# Shaping a minibinder for a switchgrass OB domain

A phenylalanine in a target loop lies at the heart of this site, where side chains from three binder strands gather around it. The target is a replication protein A OB domain-containing protein from Panicum virgatum, possibly just one domain of it, and the minibinder has 92 residues.

Target sequence: MLVFTKWTKVEEVLAVPPAFPMYVYSIASQEQLQARIDSRVQFTDVIGVITAISNTGTTQTKLRQGGNTKRTVTIQTPSNILLDVVLWSERATTFPADEVLKDGQTSPQVVLFVGTLVKSFGGMSLSGSSSCKWYINPDIPDTKKLLASATAGYKANCLV

Starting design: GVKMVEVINYNISGDEAGIPDYSAQVRLAKGKYNGETYYAALVFIYDKDKEDAERLYLPFKVHNDSKGEKEVLKKIAKIVFKKIKKIIKKEQ

The predicted pose of the binder on its target:
Amino acid sequence: MLVFTKWTKVEEVLAVPPAFPMYVYSIASQEQLQARIDSRVQFTDVIGVITAISNTGTTQTKLRQGGNTKRTVTIQTPSNILLDVVLWSERATTFPADEVLKDGQTSPQVVLFVGTLVKSFGGMSLSGSSSCKWYINPDIPDTKKLLASATAGYKANCLV
Amino acid sequence: GVKMVEVINYNISGDEAGIPDYSAQVRLAKGKYNGETYYAALVFIYDKDKEDAERLYLPFKVHNDSKGEKEVLKKIAKIVFKKIKKIIKKEQ
């Protein structure tokens, strides 16, 4: 006798319900950051309170034309370490620096960066280019913890 | 809510037949919405020659999981891996 059962069926869909899964992330530890320096496969997520944002700048790298626009966002992690996240090209120009600096005058601003690569440039820094996405004040437990911790004695973020 | 279920790393070499070296990371997240089970794959594909990566988001709906989560994950991994290979070949 053959037993007919439904087979496992998985369908790729065009869209998911709103908010699912908005935050596919795994926040890296300090040990993981060190281990991932110059990795080409260990895409790295970090979260922190923004302490500084640079103006956009230009740097000449290799033979690419059209300029290499960059912007550095400095965050303080839950372990109280300062990290520079260098955003490149479109990400440098589309990062909402003016709004974040304005809101950061009076309240902590939390950012989650997803899909960075850890680099050894200028010491350890994170590079956010074509794979990188950010979320300002994301509705996740890590944000709430950072906000609760940072609100007491908060010092405004700054342009550098 | 949504959880990260599994992180899968691929190292896809392009030295065979002159294909450039690629590296890929796949993250799988599972969640439920209105009683239905969904998975999402967040895929990063690093191109060694460009020194840059692209990002893909592939959502899946699960219609039948009668053989358990392990079989669901195997099917998703097959689909994701096939798409990664297709992207790599297309850039050749």

The structures and effects on binding described here are a computer model's plausible estimates, and none has been measured. Each round changes binder residues in the working design, the best one so far, and is judged against it.

## Val62 to Arg

What does arginine do in place of Val62? Predicted affinity holds about level, so valine stays. Valine only grazes the target's Lys9, and arginine finds no lasting partner, although the binder shifts on the target.

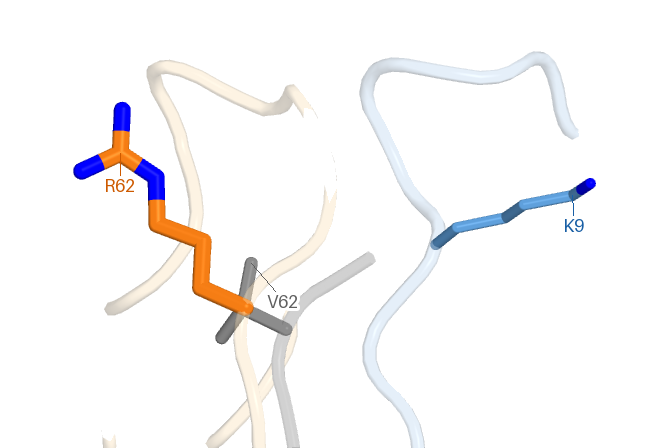
Val62 to Arg, with the old side chain in gray, the new one in orange and the target's Lys9 in blue. These views use one predicted model apiece and draw its polar contacts as dashes; the text counts only contacts that most of the models share.

## Ile79 to Asp

Does changing Ile79 to Asp in the binder's helix matter? It is expected to make little difference and is not kept. Aspartate brings a negative charge near the target's Glu12, which isoleucine hardly reaches, but any repulsion seems to cost little.

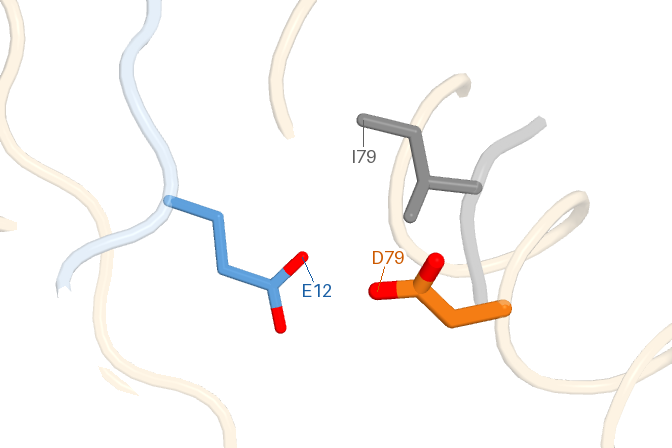
Ile79 to Asp beside the target's Glu12.

## Arg27 to Lys and Lys61 to His

What follows from Arg27 to Lys with Lys61 to His? The modelled interface is about as good, and the working design stands. Lysine loses arginine's contact with target Val24 but keeps the salt bridge to target Asp45 and the hydrogen bond to the backbone of Phe43, the target's central phenylalanine. Position 61 bonds to target Glu11 backbone to backbone, which histidine does too.

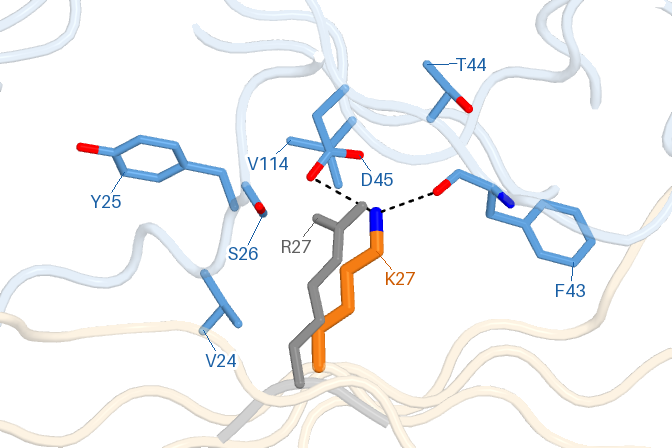
Arg27 to Lys among target residues Val24, Phe43 and Asp45.

## Tyr46 to Glu and Ile76 to Lys

How do Tyr46 to Glu and Ile76 to Lys fare? Predicted affinity falls sharply, and both are discarded. Tyrosine rests against the target's Arg40, Phe43 and Leu117, and isoleucine against its Val10, whereas the replacements make only glancing contact. Charges probably suit these largely nonpolar patches poorly, though either change could dominate.

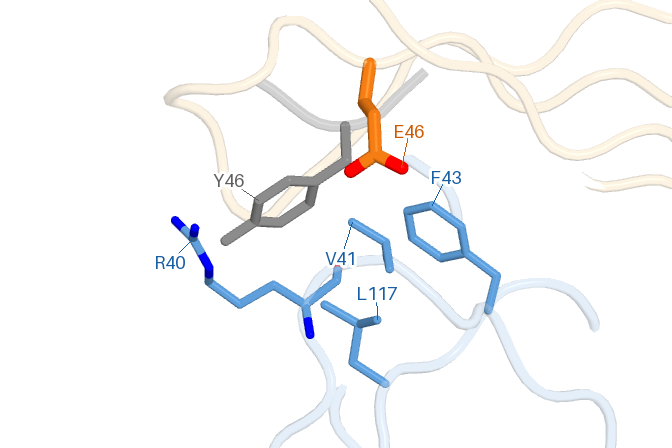
Tyr46 to Glu with target residues Arg40, Phe43 and Leu117.

## Val62 to Trp

What if Val62 becomes Trp? Predicted binding is essentially unchanged, and valine remains. The large ring reaches target Val10 while a few contacts elsewhere come and go, suggesting a tolerant strand position.

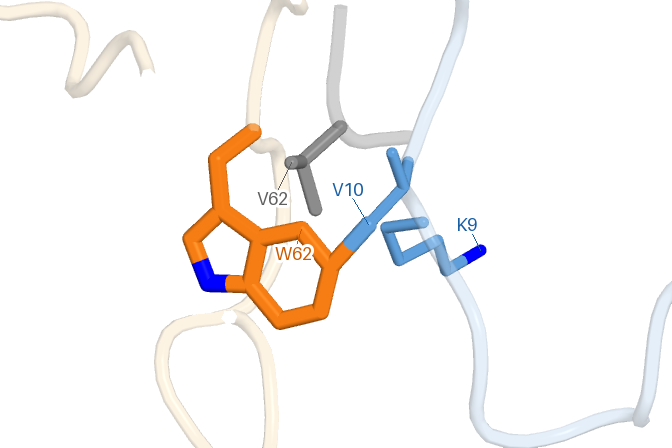
Val62 to Trp near the target's Lys9 and Val10.

## Ala29 to Leu and Lys50 to Arg

What comes of Ala29 to Leu with Lys50 to Arg? The pair is expected to hurt and is dropped. Leucine adds target Phe20 to alanine's contact with target Val24, while the loop arginine merely brushes target Gln65. Elsewhere, binder Met4, Pro59 and Asn64 lose contacts, so the extra bulk may disturb the fit.

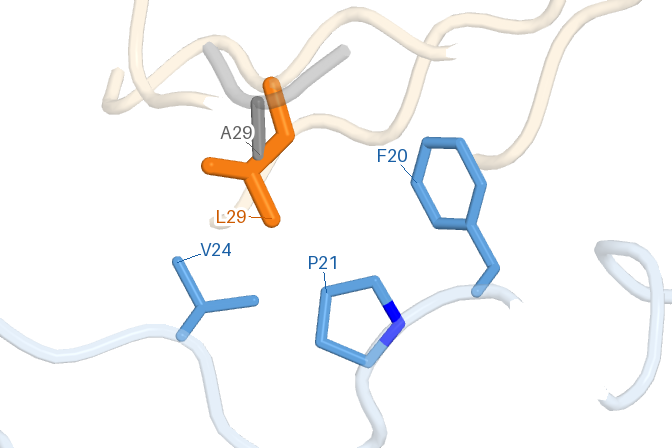
Ala29 to Leu with target residues Phe20, Pro21 and Val24.

## Gln25 to Thr and Ser66 to Val

How does the binder respond to Gln25 to Thr and Ser66 to Val? It is predicted to bind more weakly, so neither stays. Threonine trades contact with target Phe43 for a hydrogen bond to the backbone of target Val41. Valine lacks the hydroxyl that links serine to the backbone of target Lys6. Either loss could matter.

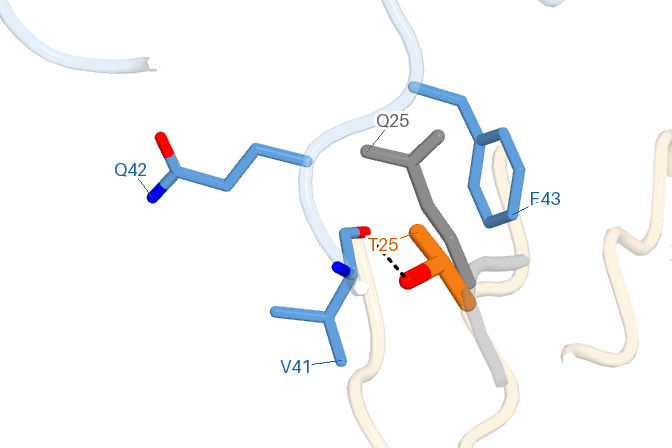
Gln25 to Thr beside the target's Val41, Gln42 and Phe43.

## Arg27 to Tyr and Asp52 to Leu

What happens with Arg27 to Tyr and Asp52 to Leu? The modelled interface deteriorates badly, and both are rejected. Tyrosine hydrogen-bonds to target Asp45 but, being neutral, forms no salt bridge. Leucine lies against the target's Ser130 and Ser131 without aspartate's side-chain bonds to its Ser129 and Ser130. These lost polar links are the likely cause.

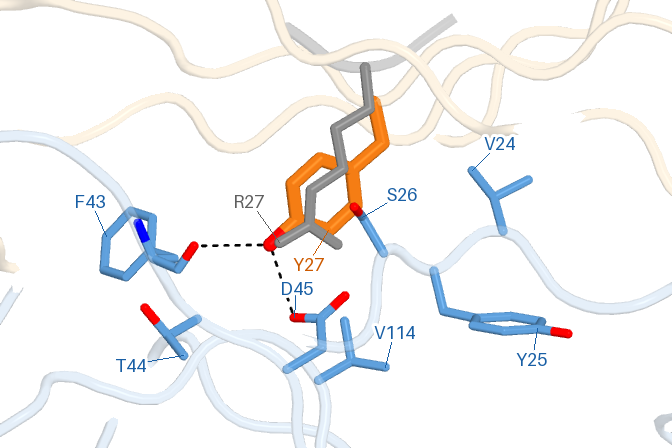
Arg27 to Tyr among target residues Val24, Tyr25, Phe43 and Asp45.

## Phe60 to Met

Does Phe60 to Met alter the prediction? Computed affinity scarcely moves, and phenylalanine is retained. Methionine loses target Glu12 but still covers the target's Val10 and Glu11, so a flexible nonpolar chain seems adequate here.

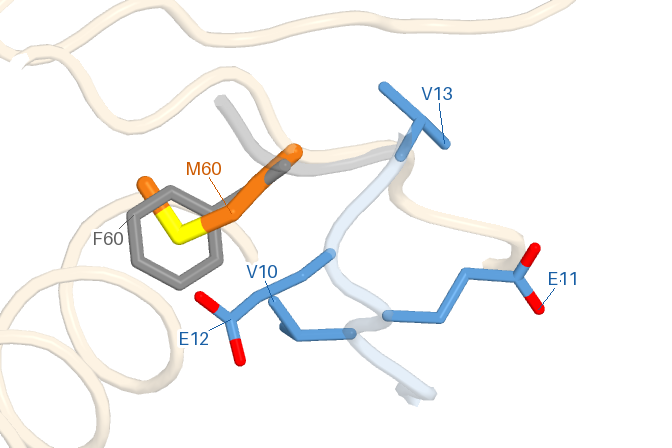
Phe60 to Met along the target's Val10, Glu11 and Glu12.

## Asn11 to Arg and Ala53 to Val

What do Asn11 to Arg and Ala53 to Val do together? Predicted affinity falls, and the pair is set aside. Neither residue at binder position 11 holds a contact in this round. Valine still meets target Phe43, but its backbone bond moves from the target's Ser131 to Ser130, and binder Asp52 loses hydrogen bonds. The branched side chain may crowd this serine loop.

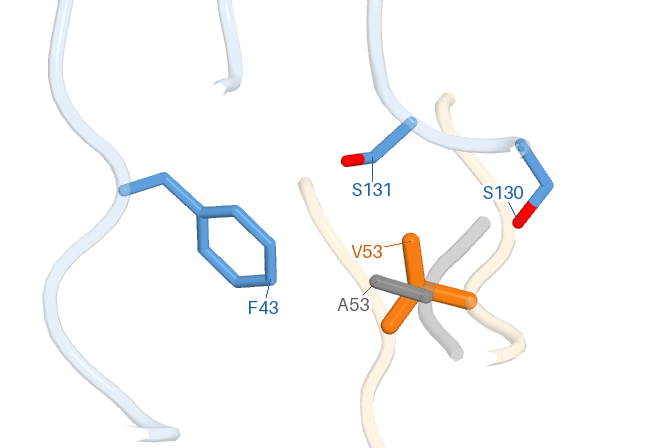
Ala53 to Val with target residues Phe43, Ser130 and Ser131.

## Lys48 to Phe

What is the effect of Lys48 to Phe in a binder loop? The binder is predicted to bind more tightly, and Phe48 enters the working design. Lysine hardly touches target Arg40, whereas the ring settles against it, and binder Ser23 gains a bond to that arginine's backbone. An aromatic face plausibly suits arginine better than another positive charge does.

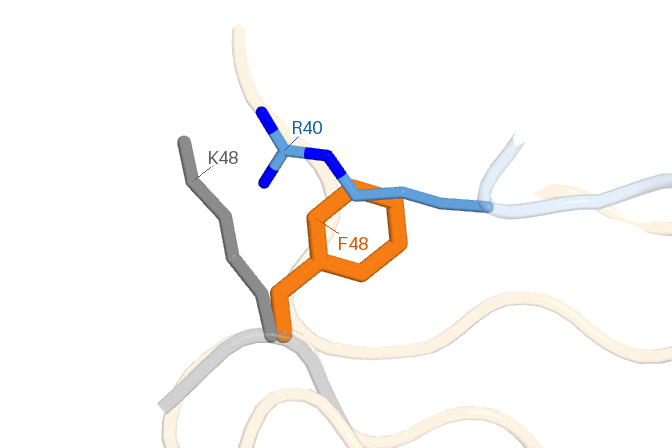
Lys48 to Phe beside the target's Arg40.

## Tyr46 to Trp and Asp52 to Tyr

Where do Tyr46 to Trp and Asp52 to Tyr lead? The modelled interface deteriorates, so neither is adopted. Tryptophan contacts the target's Phe43 and Leu117 and bonds to its Arg40 backbone. Tyr52 gives up aspartate's hydrogen bonds to the target's Ser129 and Ser130, which looks the likelier cost, although the pairing leaves that open.

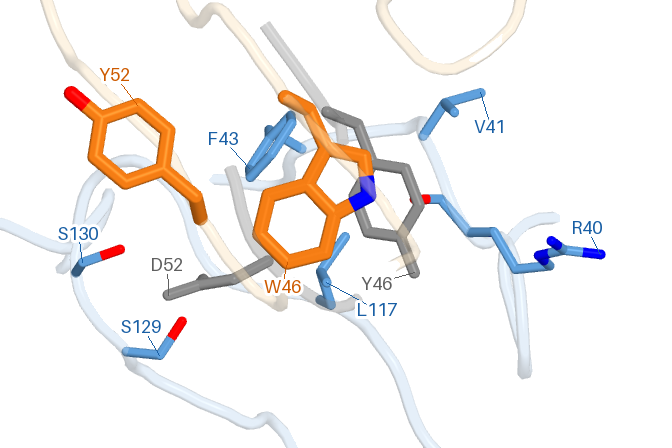
Tyr46 to Trp and Asp52 to Tyr with target residues Arg40, Phe43, Leu117, Ser129 and Ser130.

## Tyr46 to Phe and Pro59 to Leu

How do Tyr46 to Phe and Pro59 to Leu turn out? Predicted affinity rises, and both join Phe48 in the working design. Phe46 keeps the target's Arg40 and Leu117 and adds its Phe43, which tyrosine no longer contacts at this stage. Leu59 preserves proline's backbone bond to target Val13 and its contacts with Val13 and Val16, while also reaching target Phe20. Fuller nonpolar contact at either position may explain the gain.

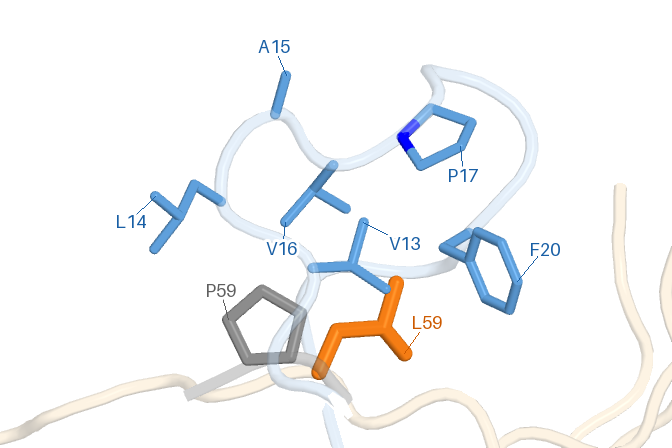
Pro59 to Leu among target residues Val13, Val16 and Phe20.

## Gln25 to Asn and Leu59 to Val

What about shortening Gln25 to Asn and Leu59 to Val? The result is predicted to bind more weakly, so the longer residues stay. Valine keeps leucine's partners, but asparagine loses glutamine's hydrogen bonds to the target's Gln42 and Phe43 backbone. As with threonine earlier, position 25 may lack reach, though neither round tests it alone.

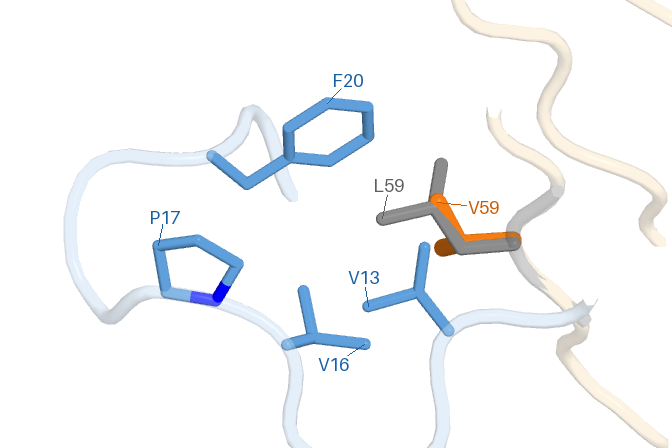
Leu59 to Val among target residues Val13, Val16 and Phe20.

## Arg55 to His

How does histidine compare with Arg55? It is expected to hurt greatly, and arginine stays. Histidine keeps the contacts with the target's Ser131 and Lys133, including the bond to the Ser131 backbone, and avoids placing a positive charge near the target's Arg91 and Lys133. The contacts do not explain this result.

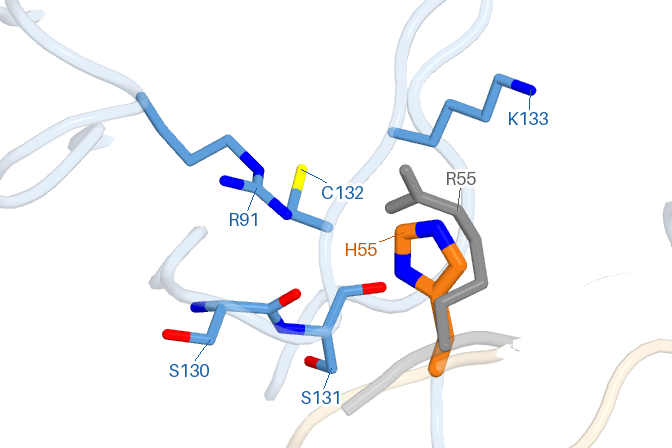
Arg55 to His with target residues Arg91, Ser131 and Lys133.

## Arg27 to Gly

What happens when Arg27 becomes Gly? Predicted affinity falls steeply, and the change is discarded. The binder can no longer be placed reliably on the target, so no new contacts can be read. With no side chain, glycine presumably forfeits the links to the target's Val24, Phe43 and Asp45.

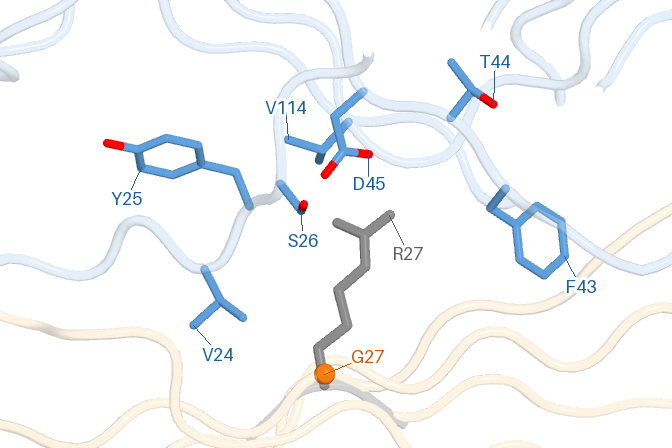
Arg27 to Gly with target residues Val24, Phe43 and Asp45.

## Ala40 to Glu and Arg55 to Ala

What results from Ala40 to Glu with Arg55 to Ala? The modelled interface deteriorates, and neither is kept. Where Ala40 only skims target Val24, glutamate lies along the target loop from Phe20 to Val24 and bonds to its backbone. Ala55, however, loses target Lys133 and the bond to target Ser131, and binder Glu51 loses its salt bridge to target Arg40. Given the histidine result, removing Arg55 may outweigh the added contacts.

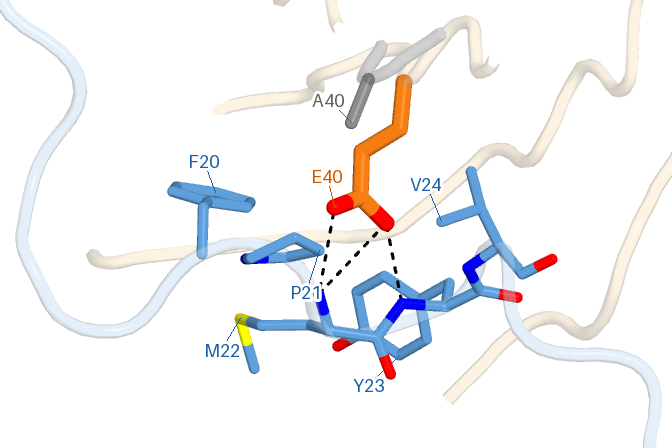
Ala40 to Glu along target residues Phe20 to Val24.

## The resulting design

The best design carries Tyr46 to Phe, Lys48 to Phe and Pro59 to Leu. It is predicted to bind far more tightly than the start, and its interface is modelled with confidence.

Final sequence: GVKMVEVINYNISGDEAGIPDYSAQVRLAKGKYNGETYYAALVFIFDFDKEDAERLYLLFKVHNDSKGEKEVLKKIAKIVFKKIKKIIKKEQ

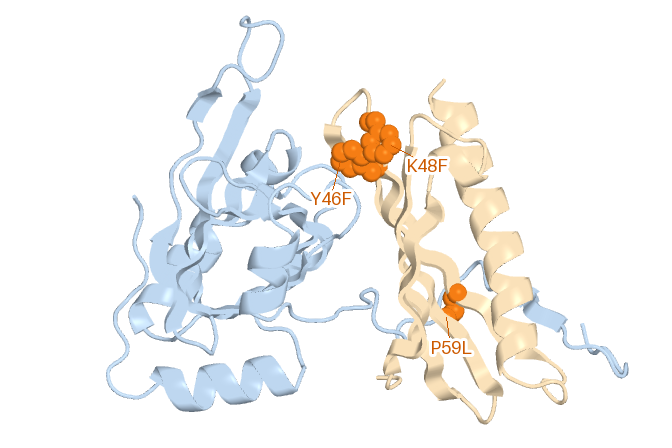
The whole final complex, with the target pale blue, the binder pale orange and the side chains that differ from the start as orange spheres.

## What this target wants

The predictions favor aromatic side chains around the target's Arg40, Phe43 and Leu117, supplied by binder Phe44, Phe46 and Phe48. Only the benefit of Phe48 is shown in isolation. Paired with Phe46, leucine is favored at binder position 59, against the target's nonpolar Val13, Val16 and Phe20. That binder strand also pairs with the target's backbone through positions 59, 61 and 63, and tolerates the replacements tried at 60, 61 and 62.

Among the binder's polar positions, the predictions favor a long positive side chain at 27 for target Asp45, and arginine at 55 despite nearby like charges. Paired changes point more tentatively to glutamine at 25, aspartate at 52 for the target's serine loop, small residues at 29 and 53, and a nonpolar residue at 76. They argue against putting charges on the nonpolar patches or trading well-placed polar bonds for bulk, since extra contacts alone do not ensure tighter predicted binding.